# Side-chain swaps in a minibinder against an Alistipes lipocalin family protein

The site on this lipocalin family protein from Alistipes sp. posed a mixed chemical problem. Acidic side chains lay among aromatic rings on its strands and loops, so a partner had to cover nonpolar surface without leaving carboxylates buried and unpaired.

Target sequence: MKKIIAMLCCAAALTWAGCSDDDDTDKVDMSLLTGKWEVTKQYDGELDRWYENFGEASGFVQTIELRTDGTGTEKTIEIYQEQVYTYEYDFTYTVHGKTITMTYEEDEEYPSTGYIEKLTSDELVVASSYEGEDGRTYTDKEYFKRIG

Starting binder, a helical design of 74 residues: MRRKGKEFRIMYAISAQAAEEAGLSREEARELFHRVRDAYEETVEGAGRSSRELVELLESLAPDIAEEILEAAR

Backbone model:
């Protein structure tokens, strides 16, 4: 039977090929993912539209910090009438493969799930898919630059 | 990021576009965003609102507030 032969081949492979425990090739490098990230632009898939020009010069900044202990903080920073207004939203997160799930303290029933499409030392791109009211699937993208 | 954070980015971008079209100063543009955000929060009900509905509301709302800011500055 082909299944018995395949089991024997698998056992033979295990006896001579078991040199590495690190075979998760699609795993995110957590040393790259952790840190502080600032939103630079966003793609709205439902409208096929880009939103840009976020940052300190605009007076509107959004950031996330992803910590090694699985906690994080999202900040929205407004500069208005020469005052700085900071709004903080704490969350926990998990990563499975390239999927990141963020659960905010204020909204524990509705975690935010995204796919890490790009991760380098300087750039993070997260794609999120959802179903519109028309039953079609749309994908939004958030672009981040590292700030720490 | 959370849904409200994404909505704020859309609010900002549409407010910035309206500010540019109206010829607002940088400080007036920041005031426009602040007022658009406040007006949106007073108007919008719960979850389920589409990106299209959000943008349609904001594209109507932001130019009107920009005109108010210009009138107050005369």
């Amino acid at each position: 039977m082909k299944k018995i032969i395949a089991m024997l081949c698998c056992a033979a492979a295990l006896t001579w090929a078991g040199c590495s425990d690190d075979d998760d090739t699609d795993k995110v490098d957590m040393s790259l993912l952790t840190g502080k990230w600032e939103v630079t632009k966003q793609y709205d898939g439902e409208l096929d539209r880009w939103y840009e020009n976020f940052g300190e010069a605009s007076g509107f900044v959004q950031t996330i910090e992803l910590r090694t202990d699985g906690t994080g903080t999202e900040k929205t920073i407004e500069i208005y009438q020469e005052q700085v207004y900071t709004y903080e939203y704490d969350f926990t997160y998990t990563v499975h493969g390239k999927t990141i799930t963020m659960t905010y303290e204020e909204d524990e029933e509705y975690p935010s799930t995204g796919y890490i499409e790009k991760l380098t030392s300087d750039e993070l791109v997260v794609a999120s898919s959802y179903e519109g009211e028309d039953g079609r699937t749309y994908t939004d993208k958030e672009y981040f630059k590292r700030i720490g | 990021m959370r849904r409200k954070g994404k909505e704020f980015r859309i609010m900002y971008a549409i407010s910035a576009q309206a500010a540019e079209e109206a010829g607002l100063s940088r400080e007036e543009a920041r005031e426009l965003f602040h007022r658009v955000r406040d007006a949106y929060e007073e108007t919008v009900e719960g979850a389920g609102r589409s990106s299209r509905e959000l943008v349609e509301l904001l594209e109507s709302l932001a130019p009107d507030i920009a005109e108010e800011i210009l009138e107050a500055a005369r």

All structures and binding effects described here were computed, and none was measured. In each round a script applied swaps to the baseline, the best design up to that point.

## Round 1: histidine 34 to phenylalanine, glutamate 59 to aspartate

The predicted effect of these swaps on binding was neutral, and the baseline stood. In the binder's second helix, Phe34 lay against target Tyr80 as histidine had, and also reached Glu78. In the third helix, the shorter Asp59 preserved the salt bridge to target Arg49.

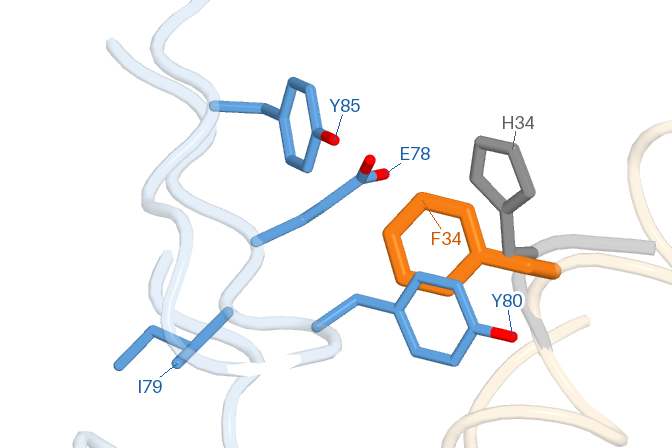
Histidine 34 to phenylalanine beside target Glu78 and Tyr80, with the old side chain gray, the new one orange and target residues blue. In every panel, a dashed line is a polar contact in that particular model; the text goes by what most predictions agree on, which may be fewer bonds.

## Round 2: glutamate 27 to aspartate, glutamate 59 to aspartate

Under this variant, the modelled interaction was essentially unaffected, and neither swap was kept. Shortening binder residue 27, in the second helix, removed only a marginal contact with target Gln81. Asp59 again paired with target Arg49, suggesting that either acid could serve.

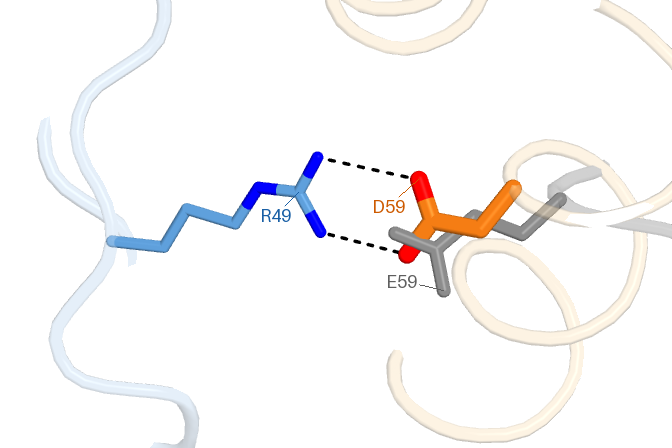
Glutamate 59 to aspartate beside target Arg49.

## Round 3: lysine 6 to asparagine, histidine 34 to phenylalanine, glycine 48 to tyrosine

These swaps were expected to lower affinity sharply and were discarded. The binder could not be placed reliably. Previously, its first-helix Lys6 had grazed target Gln42, and its loop residue Gly48 had made no stable contact. Since Phe34 had been tolerated before, the lost positive charge or the crowding of a flexible loop seemed likelier causes.

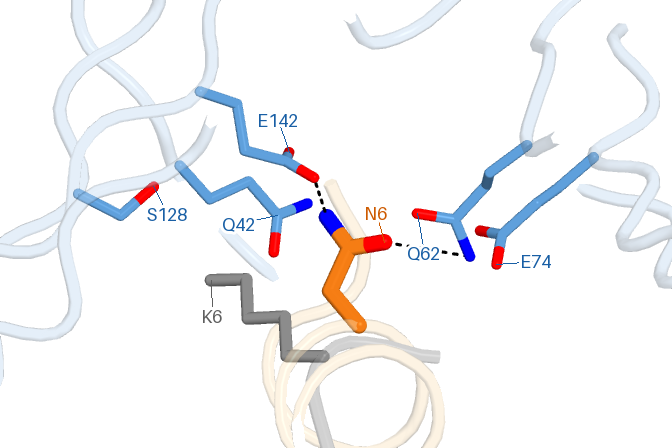
Lysine 6 to asparagine near target Gln42, Ser128 and Glu142.

## Round 4: methionine 1 to tyrosine, tyrosine 12 to threonine

Given these swaps, the model expected greatly diminished binding and found no dependable pose, so the baseline stood. Binder Met1 had nestled among target Val39, Ile64, Phe144 and their polar neighbours, while first-helix Tyr12 had covered target Phe54, Ser58 and Phe60. A rigid ring might have crowded the first site, or threonine might have underfilled the second.

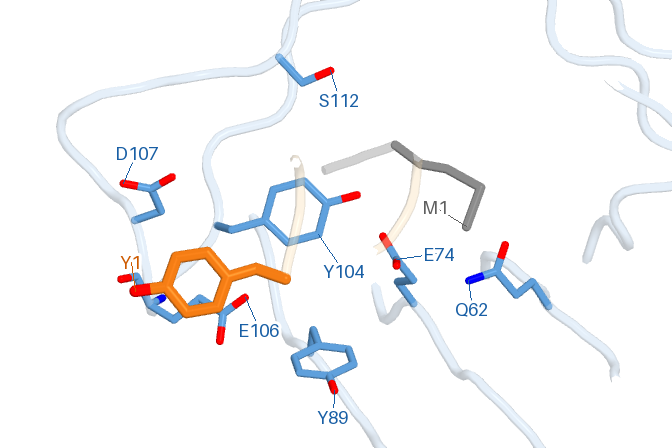
Methionine 1 to tyrosine, laid onto the earlier design's pose, near target Gln62, Glu74 and Tyr104.

## Round 5: phenylalanine 8 to leucine, glycine 48 to aspartate

The predicted effect on binding was an improvement, and both swaps entered the baseline. Leu8, in the binder's first helix, packed against target Phe60 as the ring had. Binder Asp48 merely brushed the target's own Met1, and binder Arg2 lost a hydrogen bond to target Tyr89. These contacts did not explain the gain.

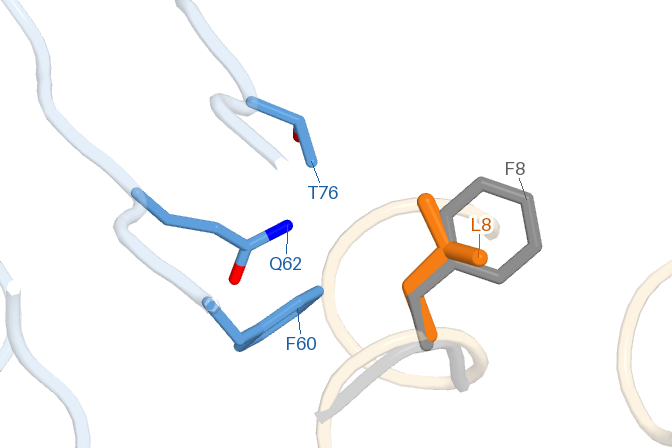
Phenylalanine 8 to leucine beside target Phe60.

## Round 6: glutamate 27 to tyrosine, serine 51 to arginine

Under this variant, the computed interaction was favoured, and both swaps were carried forward. Binder Ser51, in the third helix, had hydrogen-bonded to target Asp44. Arginine formed salt bridges with both Asp44 and Asp140 and lay along target Glu46, Leu47 and Tyr130.

Binder Tyr27 turned a glancing contact with target Gln81 into packing, and Lys6 gained contacts with target Ser128 and Glu142. A long cation reaching paired acids was a plausible source of the gain, although it was not tested alone.

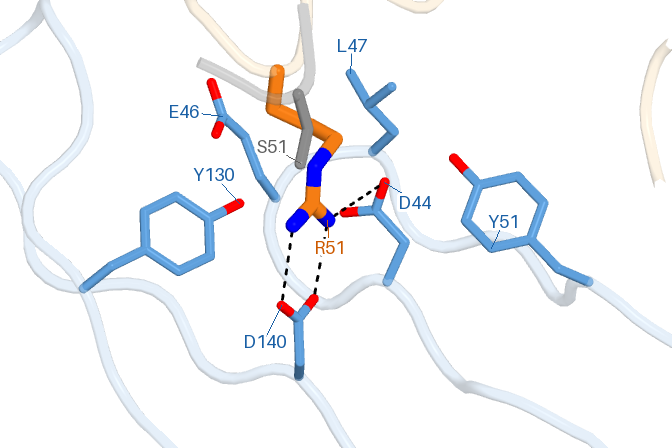
Serine 51 to arginine among target Asp44, Leu47, Tyr130 and Asp140.

## Round 7: arginine 2 to serine, leucine 8 to asparagine

These swaps were expected to leave affinity intact and were not adopted. Near the binder's N-terminus, Ser2 traded a salt bridge with target Glu74 for a hydrogen bond and lost contact with Tyr89. Its backbone bonds to target Glu74 and Tyr104 survived, and perhaps mattered more than the charge. Binder Asn8 still rested on target Phe60.

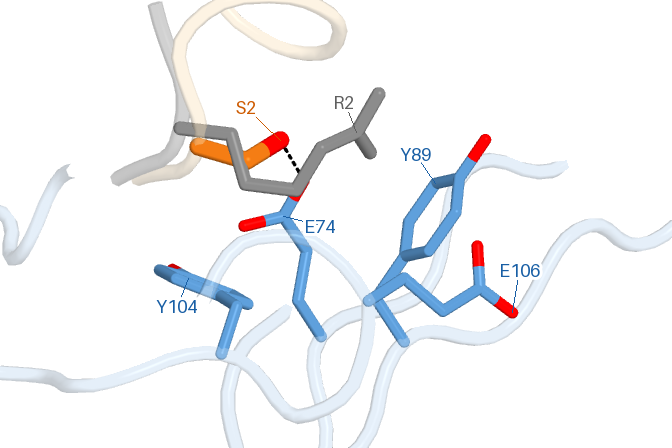
Arginine 2 to serine beside target Glu74, Tyr89 and Tyr104.

## Round 8: methionine 1 to histidine, tyrosine 12 to serine

Given these swaps, the model expected much weaker binding, and they were dropped. No reliable pose remained. As in round 4, a ring replaced the binder's flexible Met1 while a small alcohol replaced the aromatic cover on target Phe54 and Phe60, so the two effects could not be separated.

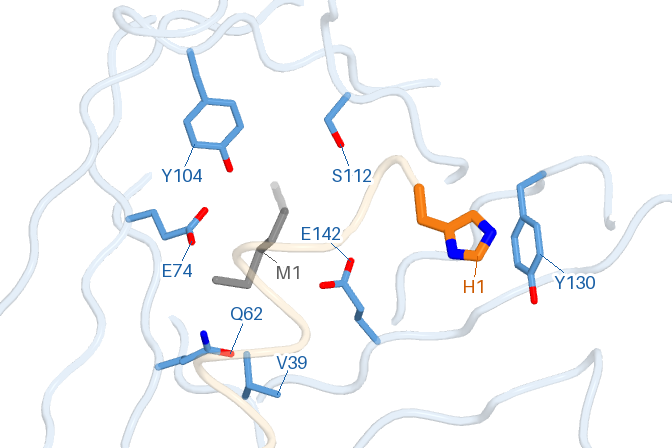
Methionine 1 to histidine, laid onto the earlier design's pose, near target Val39, Glu74 and Glu142.

## Round 9: glycine 5 to arginine, isoleucine 14 to glutamine

The predicted effect on binding was a large reduction, and the baseline stood. Both positions lay in the binder's first helix, where residue 14 touched the target only lightly before and after. Arg5 bridged to target Glu74 and Glu142, but the backbone bond from Gly5 to target Gln62 vanished. Binder Met1 and Lys6 also lost contacts, suggesting that the added bulk displaced its neighbours.

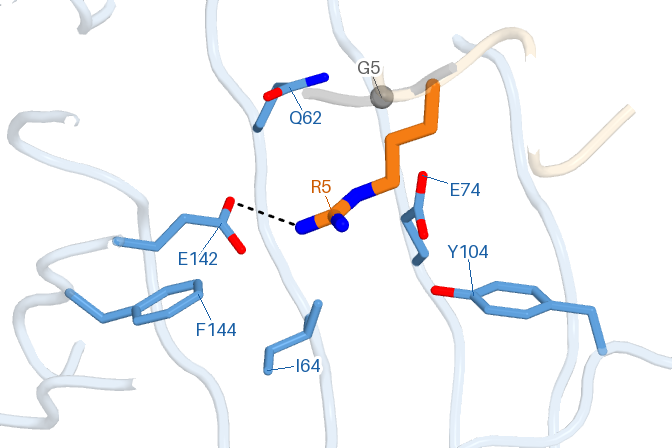
Glycine 5 to arginine near target Gln62, Glu74 and Glu142.

## Round 10: alanine 13 to serine, arginine 49 to leucine, serine 50 to proline

Under this variant, the modelled interaction was favoured, and all three swaps joined the baseline. Ser13, in the binder's first helix, kept alanine's packing on target Tyr51 and added a hydrogen bond to the backbone of target Glu52, although binder Tyr12 lost one to Ser58.

In the binder's loop, residue 49 stayed clear of the target, and Pro50 touched target Glu133 as serine had. The new hydrogen bond or a stiffer loop might have contributed.

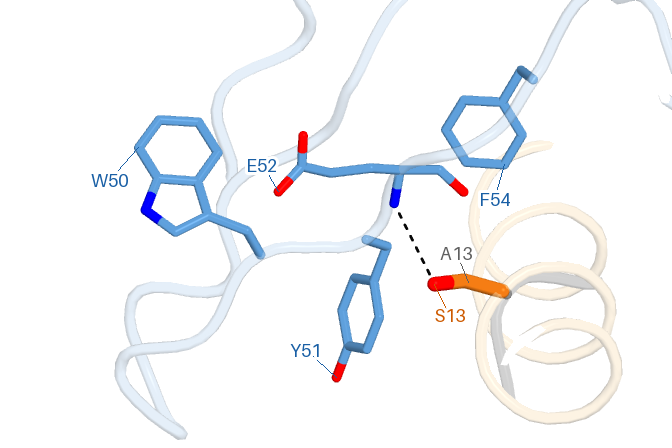
Alanine 13 to serine beside target Tyr51 and Glu52.

## Round 11: tyrosine 12 to phenylalanine, tyrosine 27 to aspartate, aspartate 38 to arginine

These swaps were expected to leave affinity about level and were not kept. Binder Phe12 gave up a hydrogen bond to the backbone of target Ser58 but still covered Phe54 and Phe60, so the ring appeared to matter more than the hydroxyl. Binder residue 27 lost what was by then a faint contact with target Gln81, and second-helix residue 38 had no lasting contact in either form.

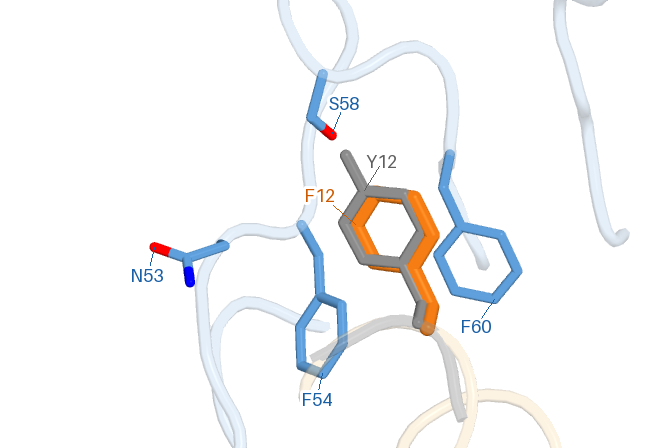
Tyrosine 12 to phenylalanine beside target Phe54, Ser58 and Phe60.

## Round 12: arginine 26 to glutamine, tyrosine 27 to aspartate

Given these swaps, the model expected essentially unaltered binding, and the baseline stood. Binder Gln26 hydrogen-bonded to the backbone of target Ala57, which arginine had only skimmed in the baseline, while Asp27 again left target Gln81. This stretch of the second helix seemed permissive.

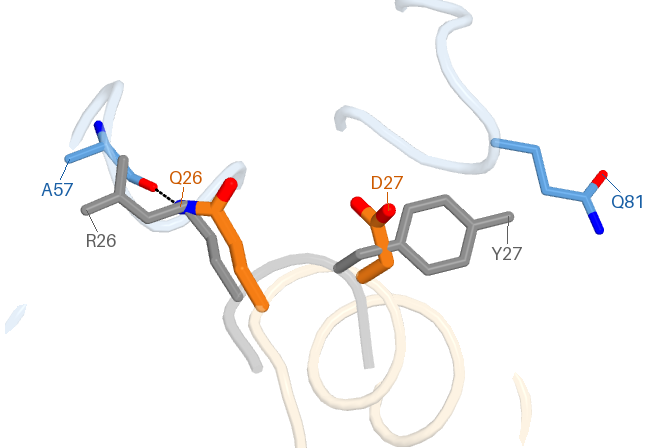
Arginine 26 to glutamine and tyrosine 27 to aspartate near target Ala57 and Gln81.

## Round 13: arginine 9 to alanine, isoleucine 10 to valine, histidine 34 to phenylalanine

The predicted effect on binding was a reduction, and the swaps were discarded. Arg9, in the binder's first helix, had hydrogen-bonded to target Gln42 and Gln62 and paired with Glu142. Alanine retained only packing on target Phe54 and Phe60. Binder Val10 and Phe34 still met target Tyr51 and Tyr80, respectively. This round alone could not apportion the loss.

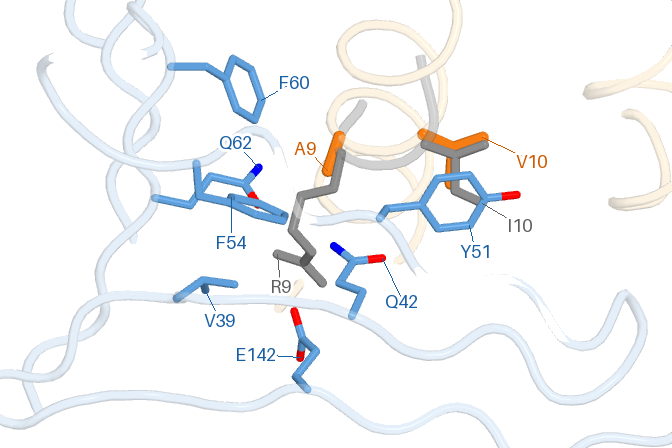
Arginine 9 to alanine and isoleucine 10 to valine near target Gln42, Tyr51, Gln62 and Glu142.

## Round 14: isoleucine 10 to valine, tyrosine 27 to aspartate

Under this variant, the computed interaction was disfavoured, and the baseline stood. Because binder Asp27 had been tolerated twice, Val10 was the likelier cause. It still touched target Tyr51 but, being one carbon smaller, perhaps covered the ring less well.

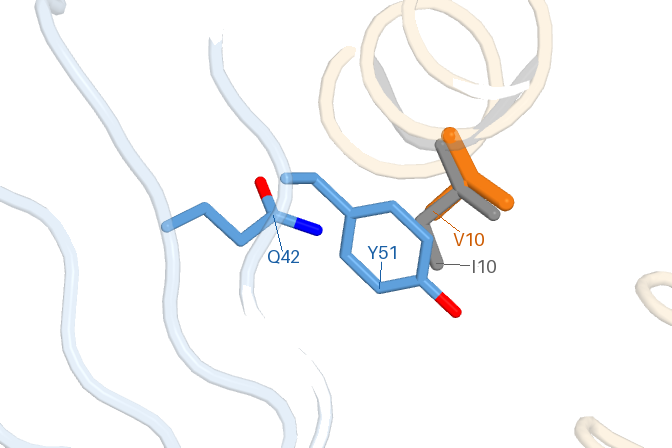
Isoleucine 10 to valine beside target Gln42 and Tyr51.

## Round 15: tyrosine 12 to phenylalanine, alanine 47 to arginine

These swaps were expected to lower affinity severely and were dropped. The model gave no trustworthy pose. Binder Phe12 had been tolerated in round 11, which pointed to Arg47 or to the combination. Ala47, in the binder's loop, had made no stable target contact, so the contacts offered no explanation.

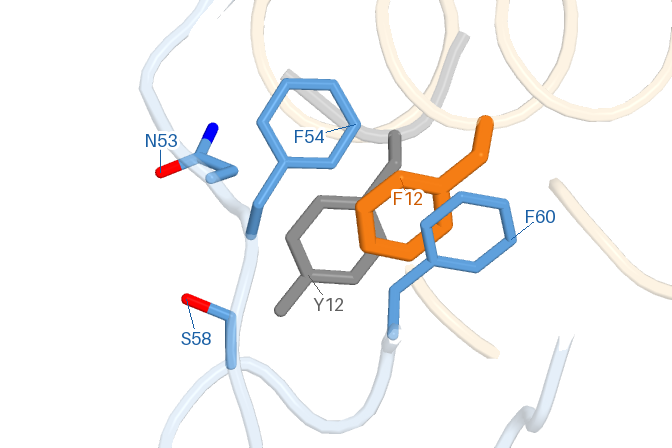
Tyrosine 12 to phenylalanine near target Asn53, Phe54 and Phe60.

## Round 16: arginine 9 to alanine, tyrosine 27 to aspartate, glutamate 59 to aspartate

Given these swaps, the model expected roughly unaltered binding, and none was adopted. Binder Ala9 again lacked arginine's polar bonds, Asp27 made no lasting contact, and Asp59 held target Arg49. Small gains at binder Tyr12, Ser13 and Ile14 may have compensated. Arg9 thus appeared dispensable here, which shifted suspicion for round 13 toward Val10.

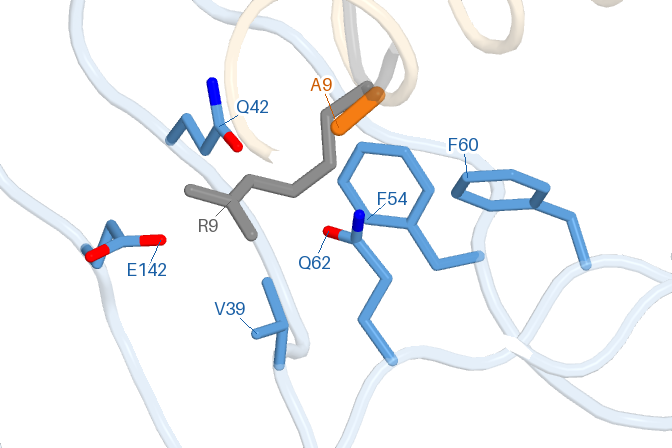
Arginine 9 to alanine near target Gln42, Phe54, Phe60 and Glu142.

## Round 17: isoleucine 10 to valine, alanine 47 to arginine

The predicted effect on binding was a reduction, and the baseline stood. Binder Val10 stayed on target Tyr51, but neighbouring Ser13 lost its bond to the backbone of target Glu52. Binder Arg47 found no target partner, yet a pose survived, so this swap did not invariably prevent docking in the model.

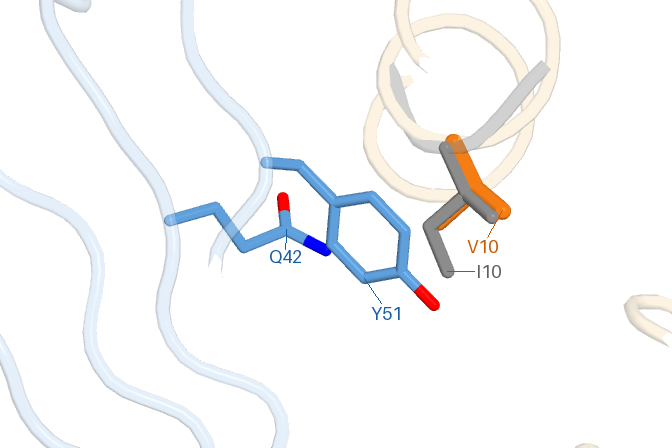
Isoleucine 10 to valine near target Tyr51 and Gln42.

## Round 18: methionine 1 to tyrosine, valine 55 to leucine

Under this variant, the modelled interaction was strongly disfavoured, and both swaps were discarded. Binder Val55, in the third helix, had packed against target Leu47. The pose again became unreliable with a ring at binder position 1, this time with Tyr12 intact, which strengthened the case for methionine without excluding a cost from Leu55.

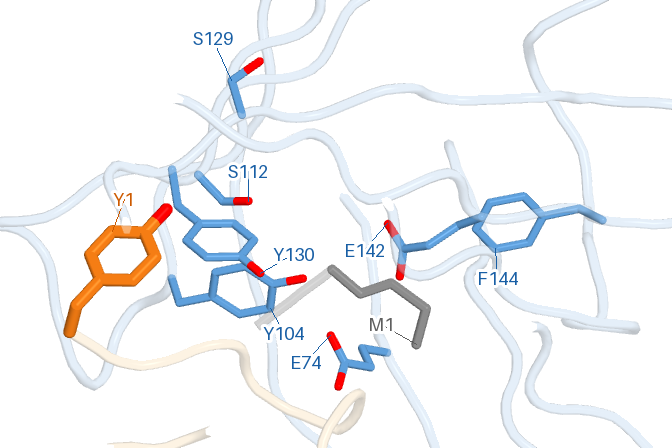
Methionine 1 to tyrosine, laid onto the earlier design's pose, near target Ser112, Glu142 and Phe144.

## Round 19: methionine 1 to leucine, arginine 51 to phenylalanine, valine 55 to isoleucine

These swaps were expected to lower affinity greatly and were not kept. Binder Leu1 retained much of methionine's packing but lost target Val39 and the backbone bonds to Ser112 and Glu142. Binder Phe51 forfeited the salt bridges to target Asp44 and Asp140 and, like Ile55, touched only Leu47. Lost polar pairing at either site could have been responsible.

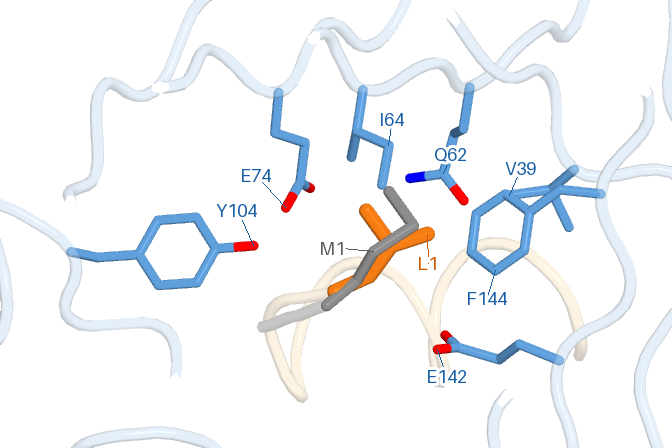
Methionine 1 to leucine among target Val39, Ile64, Glu142 and Phe144.

## What the predictions favoured at this site

The best design was the round 10 baseline, which combined the swaps of rounds 5, 6 and 10. It had a confidently modelled interface and was predicted to bind far better than the start.

Final binder: MRRKGKELRIMYSISAQAAEEAGLSRYEARELFHRVRDAYEETVEGADLPRRELVELLESLAPDIAEEILEAAR

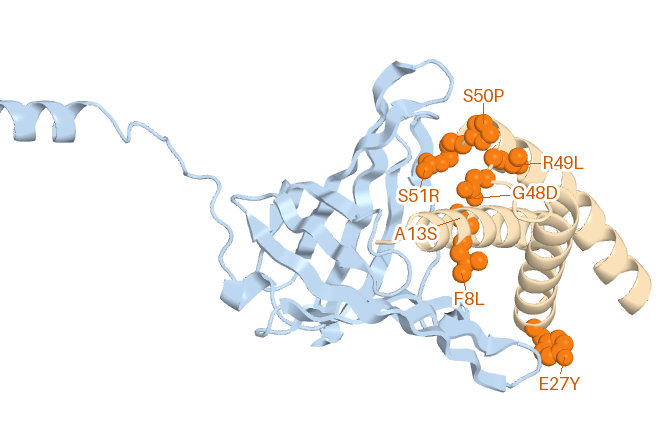
The final complex, with the target pale blue, the binder pale orange and side chains that differ from the start as orange spheres.

The predictions favoured a binder with a flexible methionine at position 1, tucked among target Val39, Ile64 and Phe144, and glycine at position 5 against target Gln62. They also favoured isoleucine at 10 on target Tyr51, an aromatic ring at 12 over target Phe54 and Phe60, and a small hydrogen-bond donor at 13. Arginine at 51 and lysine at 6 suited the acidic patch around target Asp44 and Asp140. These preferences were inferred, since swaps always came in groups.

Binder positions 2, 8, 9, 26, 27, 34 and 59 tolerated substitution in at least one setting. The predictions argued against replacing Met1, adding bulk at 5, shrinking 10, removing the ring at 12 or the charge at 51, and placing large side chains at loop positions 47 and 48. Even on this acidic surface, extra salt bridges were not favoured when they came at the expense of a close backbone fit.